Side-chain swaps in a minibinder against an SCP2 domain-containing protein

Target, SCP2 domain-containing protein: MSLKNDKFPSSAAFDEINNALNASEADRKDAMKQGNAVFAFTLKNAAGETESWHIDLKNKGAVGTGVGEKPTVTLSLSESDFGSLVAGKANAQRLFMSGKLKIKGDVMKATKLDPILKKAQTKAKL

Starting binder: DDFDFEEFFVRQAENFGDDEQRRQFREFYPAFRAFLRRRPPNDPDGDDPDDPNGDVDDDIVDAFRALLLVFFLILFIRRLLRRARRRREA

Folding the sequences together gives this model.
């Protein structure tokens, strides 16, 4: 069963992600342990149509259509920008600052970012 | 019930195993800090901490926390796709 919608070419990535989760039980379990959330994506094509997919790394370890039951984060962006992000050609920060990426969800509440960012910066220098 | 952002963030940072991922984070981190501090280039002192939380809206801070999560999620997805591609091509 294909998750790709031909009207949204970059949605092929959802099939690849789902295949990766299904091909290795170890990878699926590892992905669920690391992610432990449901990540939803609403993509908009050039015709102005929208469609949604979700990556469930909390309960199912699988990709599905729609935003799911209770997504932790929902990302809204054009399908071409999504394809660029996955390919490494675009940067989420730049898309957000230009208004091309919208993010919804209560993923972080009152958590100070500076200690977390310092830990990540230390690891990146190593 | 809450997503453990700190654990996810630290775990993904430990996967900075190649120079490309570390370089992408180094480009991301200064811009992200500057945005959180509101217009630091216009501040005469440059690194003045006298207004660290004055005008930053909680919704804006939440959006940047979500953006940081998405940054690492995209890196995680790309890593997963590389592993799957290697299996198909073996």
């Amino acid at each position: 069963m294909s998750l790709k919608n031909d009207k949204f070419p970059s949605s092929a990535a959802f099939d690849e992600i789902n295949n990766a989760l299904n091909a290795s039980e170890a990878d699926r379990k590892d992905a669920m342990k690391q992610g432990n959330a449901v990540f939803a994506f609403t993509l908009k094509n050039a015709a102005g149509e929208t469609e949604s997919w979700h990556i469930d790394l909390k309960n199912k370890g699988a990709v599905g259509t729609g935003v799911g039951e209770k997504p932790t984060v929902t990302l809204s962006l054009s399908e071409s920008d999504f394809g660029s992000l996955v390919a490494g050609k675009a940067n989420a920060q730049r898309l957000f600052m230009s208004g091309k990426l919208k993010i919804k969800g209560d993923v972080m509440k009152a958590t100070k970012l500076d200690p977390i960012l310092k830990k990540a910066q230390t690891k990146a220098k190593l | 019930d809450d997503f453990d952002f700190e654990e996810f963030f630290v775990r993904q940072a430990e996967n900075f195993g190649d120079d490309e991922q570390r370089r992408q984070f180094r480009e991301f981190y200064p811009a992200f800090r500057a945005f959180l501090r509101r217009r630091p280039p216009n501040d005469p002192d440059g690194d003045d901490p006298d207004d660290p939380n004055g005008d930053v809206d909680d919704d804006i801070v939440d959006a940047f926390r979500a953006l940081l999560l998405v940054f690492f999620l995209i890196l995680f997805i790309r890593r997963l796709l590389r592993r799957a591609r290697r299996r198909r091509e073996a």

All structures and outcomes described here were predicted by computation, and none was measured in the laboratory.

1. The first mutant, A63Y+L73A, changed binder helix 3, where A63 lay against target F96 and L73 against target F39 and F41. The pair was predicted to impair binding, and the starting binder remained the working design. No reliable pose emerged. Tyrosine may have crowded its site, or alanine left a hollow beside the target's aromatic rings.

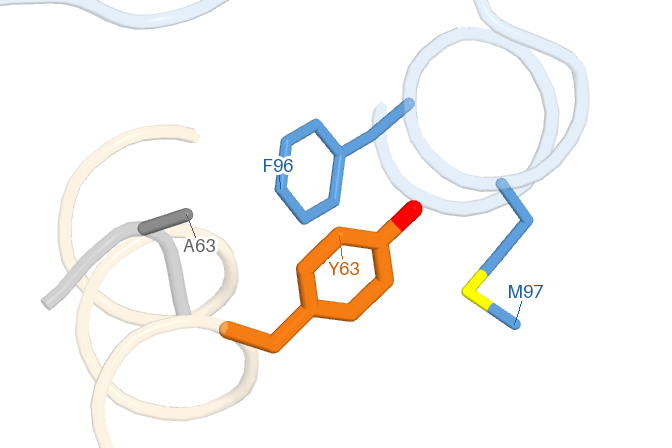
A63Y beside target F96 and M97, with the old side chain gray, the new one orange and target residues blue. Dashes in these pictures mark polar contacts in a single prediction; some don't hold up in repeat predictions, and the text doesn't count them.

2. N15E+F76I replaced a helix 1 asparagine that grazed target Q34 and a helix 3 ring resting on target A31, Q34 and L57. The modelled interface improved, and this became the working design. In a shifted pose, I76 kept target A31 and Q34, E15 made no lasting contact, and binder R78 gained a hydrogen bond to the backbone of target A87. A smaller residue at 76 may have let the helix settle, although neither swap was tested alone.

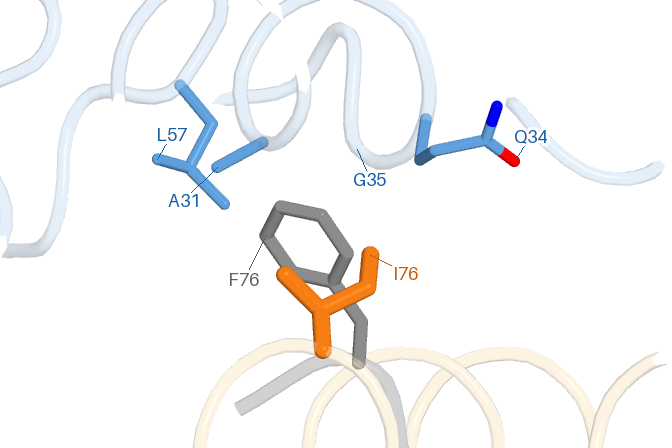
F76I with target A31, Q34, G35 and L57.

3. Next came A31T+L67K+V70T+R78K. Binder A31 had no stable partner, L67 touched target A92, Q93 and F96, V70 touched target L75 and I103, and R78 hydrogen-bonded to the target backbone at V86 and A87. Predicted binding was impaired. The binder sat differently, with T31 on target I116, K67 retaining only target F96, and K78 lacking the hydrogen bonds. Polar groups at 67 and 70 probably suited their greasy surroundings poorly.

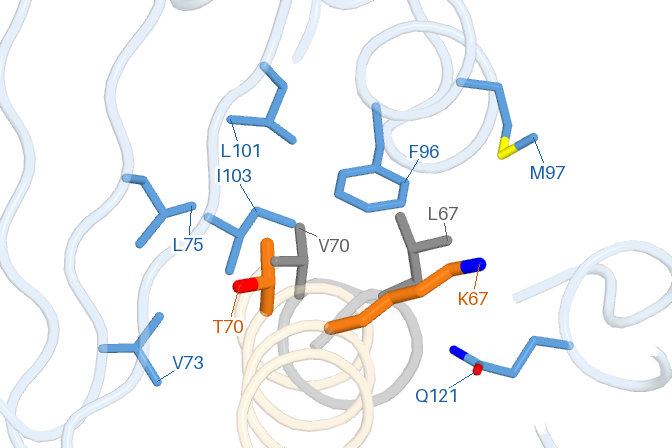
L67K and V70T near target L75, F96 and I103.

4. F72K replaced a helix 3 ring that had no persistent target contact. The modelled interface was about as good as before, and the swap was not kept. Lysine lay along target Q34 and hydrogen-bonded to its backbone, perhaps only repaying the cost of shedding water.

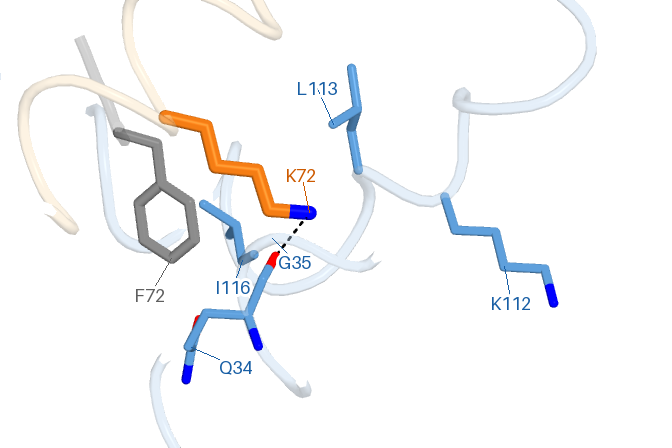
F72K with target Q34, G35 and K112.

5. R87Y, near the end of helix 3, removed the arginine that formed a salt bridge with target D27. The modelled interface deteriorated. Tyrosine leaned on target S24 instead, apparently a poor substitute for a charge pair.

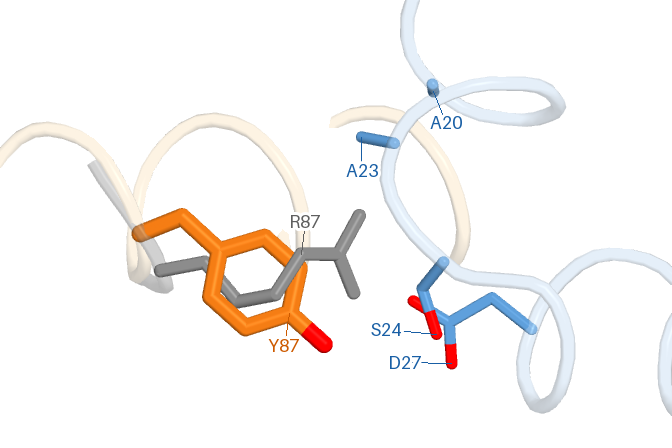
R87Y beside target S24 and D27.

6. In F28V+V70I, the old helix 2 phenylalanine had touched target Q93, and the valine target L75 and I103. Predicted binding was essentially unchanged, so the working design stood. V28 met target N91, Q93 and R94, while I70 kept the valine's partners, suggesting room there for an extra carbon.

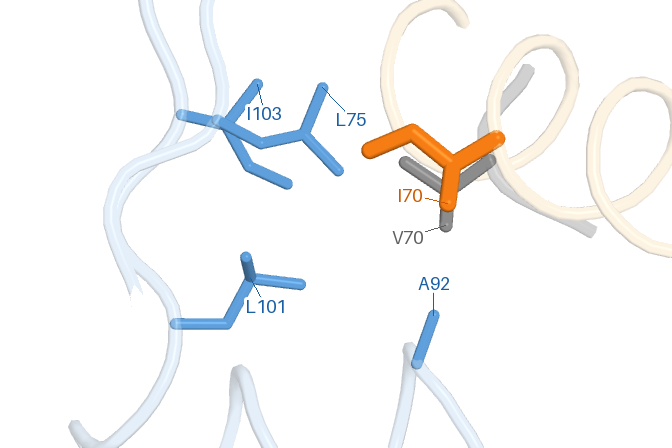
V70I among target L75, A92, L101 and I103.

7. F3P+N42A altered two binder loop residues: F3, by now against target A120 and K123, and N42, which had no regular partner. The modelled interface held level, and neither swap was retained. Proline lost the ring's contacts, but binder F71 reached target Q93 in the shifted pose, possibly compensating.

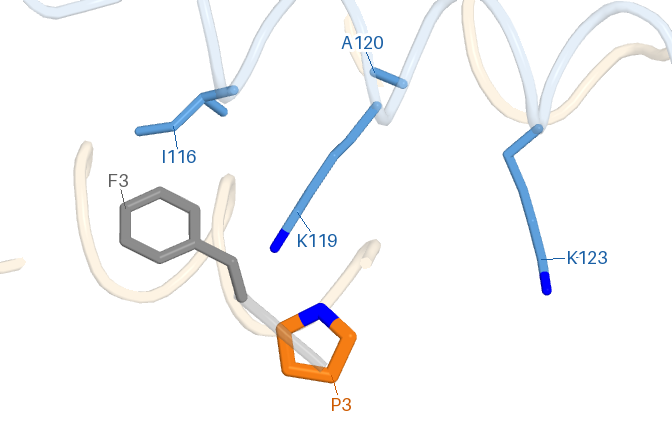
F3P with target I116, K119, A120 and K123.

8. D1S+F3R+D19E+P30R changed the same ring, along with D1, which brushed target K123 and L126, and two helix 2 residues outside the interface. Predicted binding hardly moved, and the mutant was set aside. R3 found no lasting partner, while binder F9 gained target I116 and binder L69 gained target V107. The ring at 3 seemed dispensable at this stage.

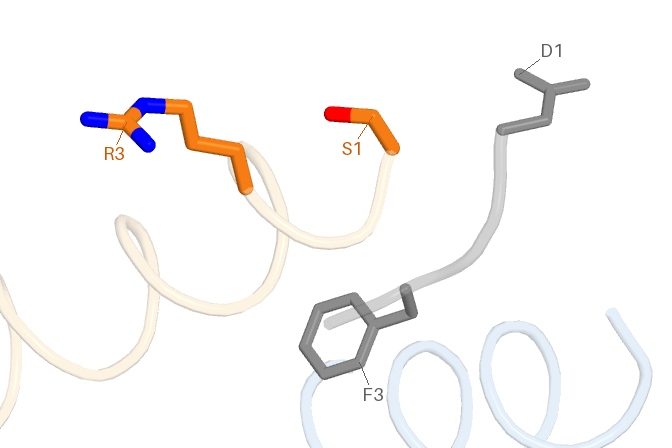
F3R and D1S, with the old binder laid onto the new pose and no target residue close enough to draw.

9. I77A shortened a helix 3 side chain that rested on target I17. This swap was predicted to impair binding, and the binder could no longer be placed with confidence. The isoleucine probably supplied a hydrophobic anchor that a methyl group could not replace.

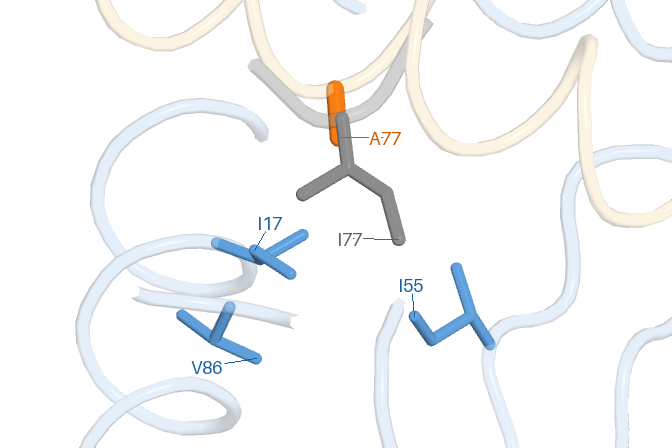
I77A with target I17, I55 and V86.

10. D1S+Q24E+P41E+D62R involved peripheral residues. Binder D1 skimmed target K123 and L126, Q24 target A90 and N91, and D62 target V107 and M108, while P41 had no stable contact. The modelled interface was neither better nor worse, and the swaps were dropped. The new side chains scarcely engaged the target, and binder R78 moved its hydrogen bonding to the backbone of target L85.

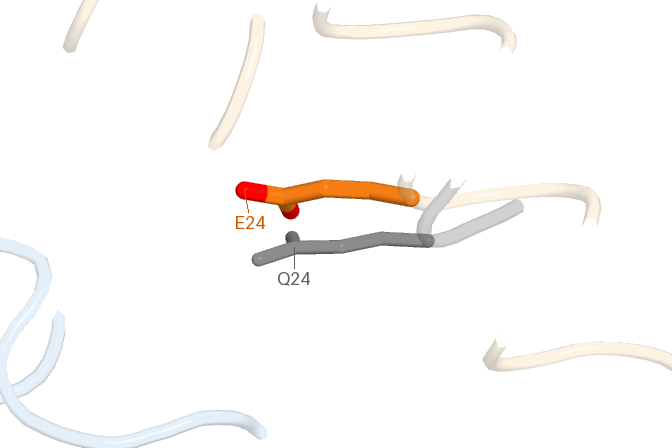
Q24E, with the old binder superposed on the new pose and no target residue within drawing distance.

11. I76W put a large ring where the working design's isoleucine met target A31 and Q34. The result was a deterioration of the modelled interface. Tryptophan reached target L21, A31 and L57, but binder R78 lost its hydrogen bonds to the target backbone. The bulk probably displaced the helix, consistent with the earlier gain when phenylalanine left this position.

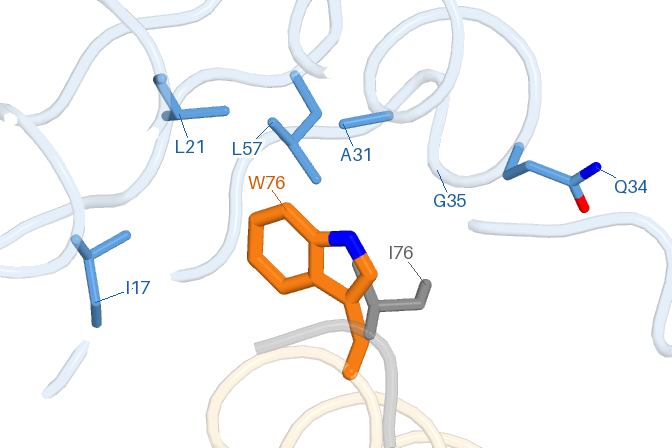
I76W among target L21, A31, Q34 and L57.

12. R65Y+L69R+I76A+R87E ran along helix 3. R65 had touched target L117, L69 target F39, V73 and L113, and I76 target A31 and Q34, while R87 paired with target D27. The combination was predicted to impair binding and gave no trustworthy pose. A buried charge at 69 and an acid facing target D27 were plausible causes, though neither was isolated.

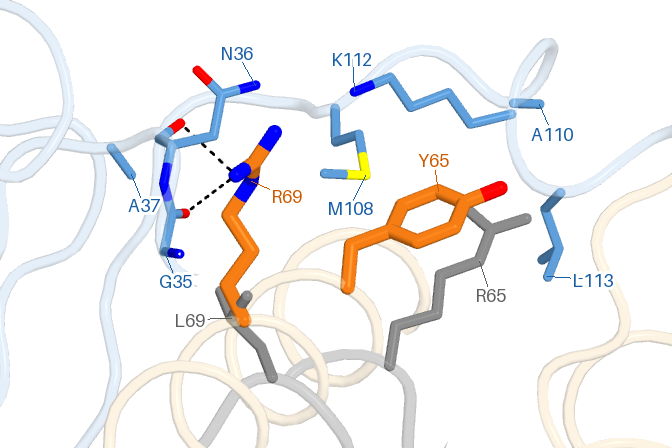
L69R and R65Y near target A37, M108, A110 and L113.

13. In F16L+A31D+A66L+L68S, binder F16 and A31 had lacked stable contacts, A66 had touched target I103, and L68 had grazed target L117. This mutant was predicted to improve binding and became the working design. L66 extended across target I103, G105 and V107, whereas the other new residues made glancing contact at most. Better filling at 66 was a likely contributor, but the pose also shifted and the credit could not be divided.

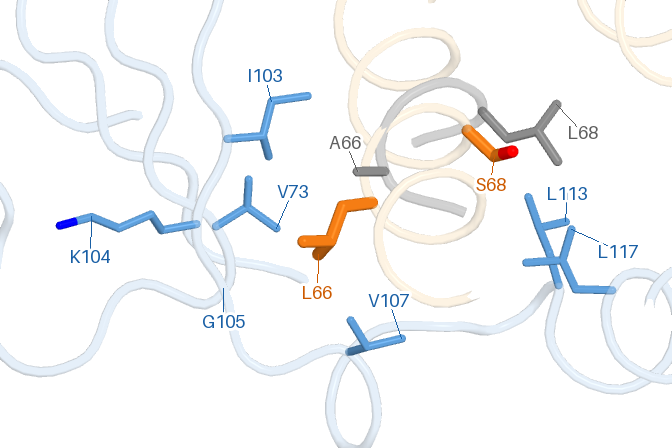
A66L and L68S with target I103, G105, V107, L113 and L117.

14. F71V trimmed a helix 3 ring that now lay on target Q93. The modelled interface deteriorated. Valine still touched target Q93 and binder L69 gained target A110, so the contacts did not explain the loss.

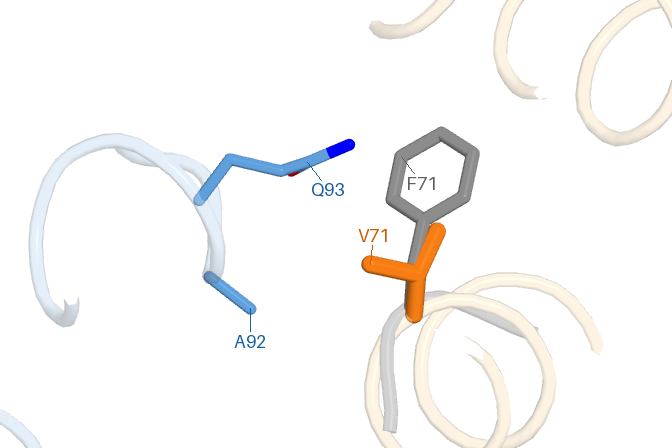
F71V beside target A92 and Q93.

15. F28Q+L66W+F72N+L81I followed. Binder F28 had rested on target Q93, R94 and M97, L66 on target I103, G105 and V107, F72 on target Q34, and L81 on target E16 and I17. Predicted binding was severely impaired, and no dependable pose remained. Tryptophan may have overfilled the site at 66, and exchanging two rings for amides may have cost nonpolar packing.

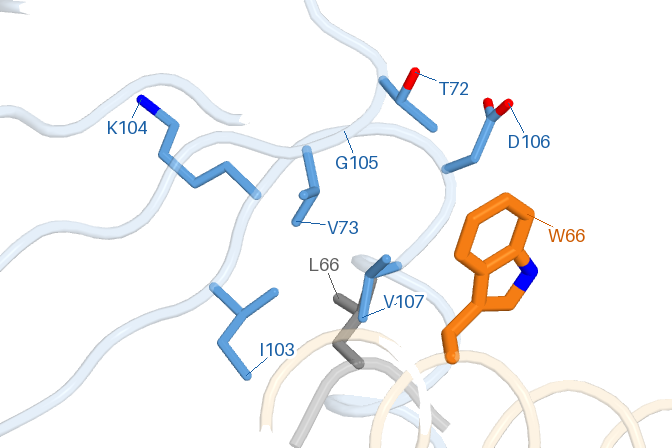
L66W near target V73, I103, G105 and V107.

16. R65F removed a helix 3 arginine that lay against target V107 and L117 and formed a salt bridge with target D114. The modelled interface improved greatly, making this the working design. Phenylalanine nestled among target V107, L113, I116, L117 and A120, and binder F3 and F5 picked up target K119. Covering this hydrophobic patch was apparently worth much more than the salt bridge.

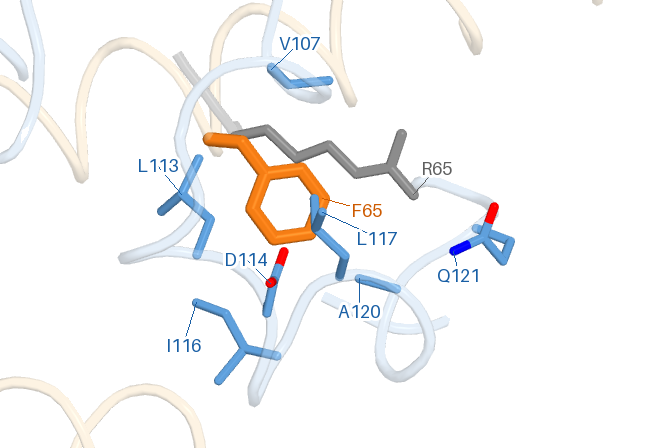
R65F with target V107, L113, D114, I116, L117 and A120.

17. In F28Y+F65I+L73M+R78K, binder F28 had touched target N91, Q93 and R94, F65 the patch just described, L73 target F39 and F41, and R78 the backbone of target A87. Together the swaps were predicted to impair binding sharply. I65 lost target L113, I116 and A120 while reaching T111 and Q121, and K78 lost the hydrogen bond. M73 kept its partners, and Y28 hydrogen-bonded to target R94. Losing the ring at 65 was a likely but unproven cause.

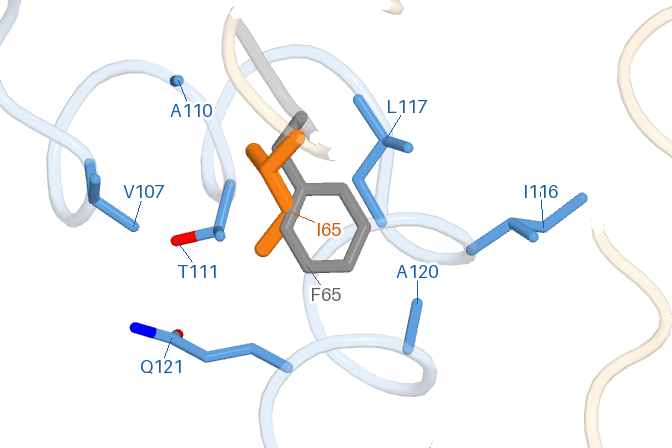
F65I with target V107, T111, I116, L117, A120 and Q121.

18. D4L changed an aspartate in the binder's N-terminal loop that had no consistent target contact. The modelled interface deteriorated markedly. Leucine met target K123, but the pose shifted, binder F3 and F5 both lost target I116, and F3 also lost target K119. The aspartate may have helped position this segment, perhaps by capping helix 1.

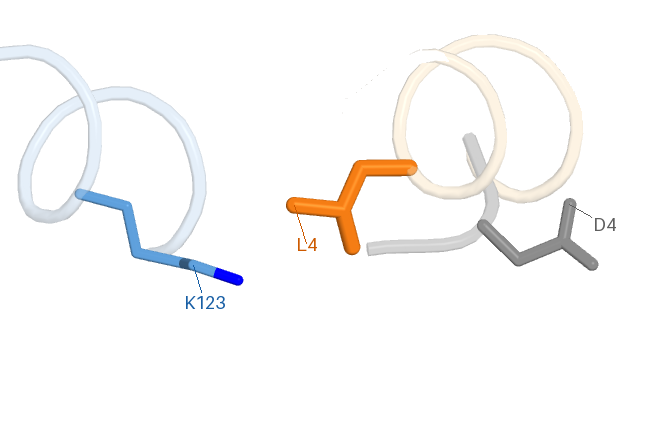
D4L beside target K123.

The best design was mutant 16, carrying N15E+F16L+A31D+R65F+A66L+L68S+F76I. Its interface was modelled with confidence, and it was predicted to bind far better than the starting binder.

Final sequence: DDFDFEEFFVRQAEELGDDEQRRQFREFYPDFRAFLRRRPPNDPDGDDPDDPNGDVDDDIVDAFFLLSLVFFLILIIRRLLRRARRRREA

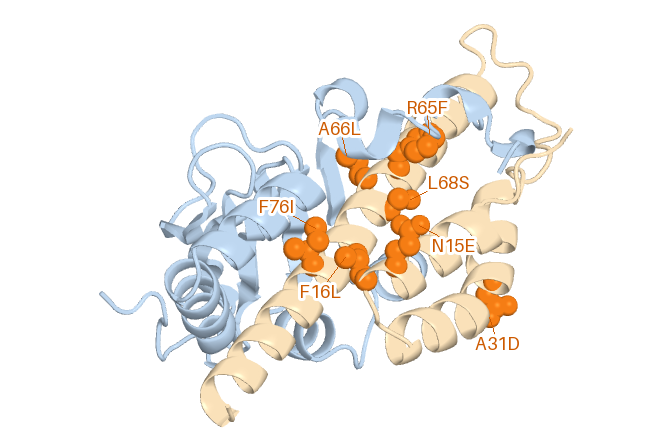
The final complex, with the target pale blue, the binder pale orange and side chains that differ from the start as orange spheres.

Overall, the predictions favored a long hydrophobic face on binder helix 3. The clearest preference was phenylalanine at 65, against target V107, L113, I116, L117 and A120. Single swaps also supported isoleucine over alanine at 77, on target I17, and phenylalanine over valine at 71. Medium aliphatic side chains appeared to suit 66, by target I103, and 76, by target A31 and Q34, although both arrived with other swaps. Binder L67, L69, V70 and L73 continued this nonpolar face, flanked by aromatic residues from helices 1 and 2.

At the edges, the predictions favored arginine at 87 opposite target D27, aspartate at 4 and, less certainly, arginine at 78 near the target backbone. They disfavored tryptophan at 76 and, on the weaker evidence of combined swaps, tryptophan at 66, a smaller residue at 65 or 73, and positive charge at 67 or 69.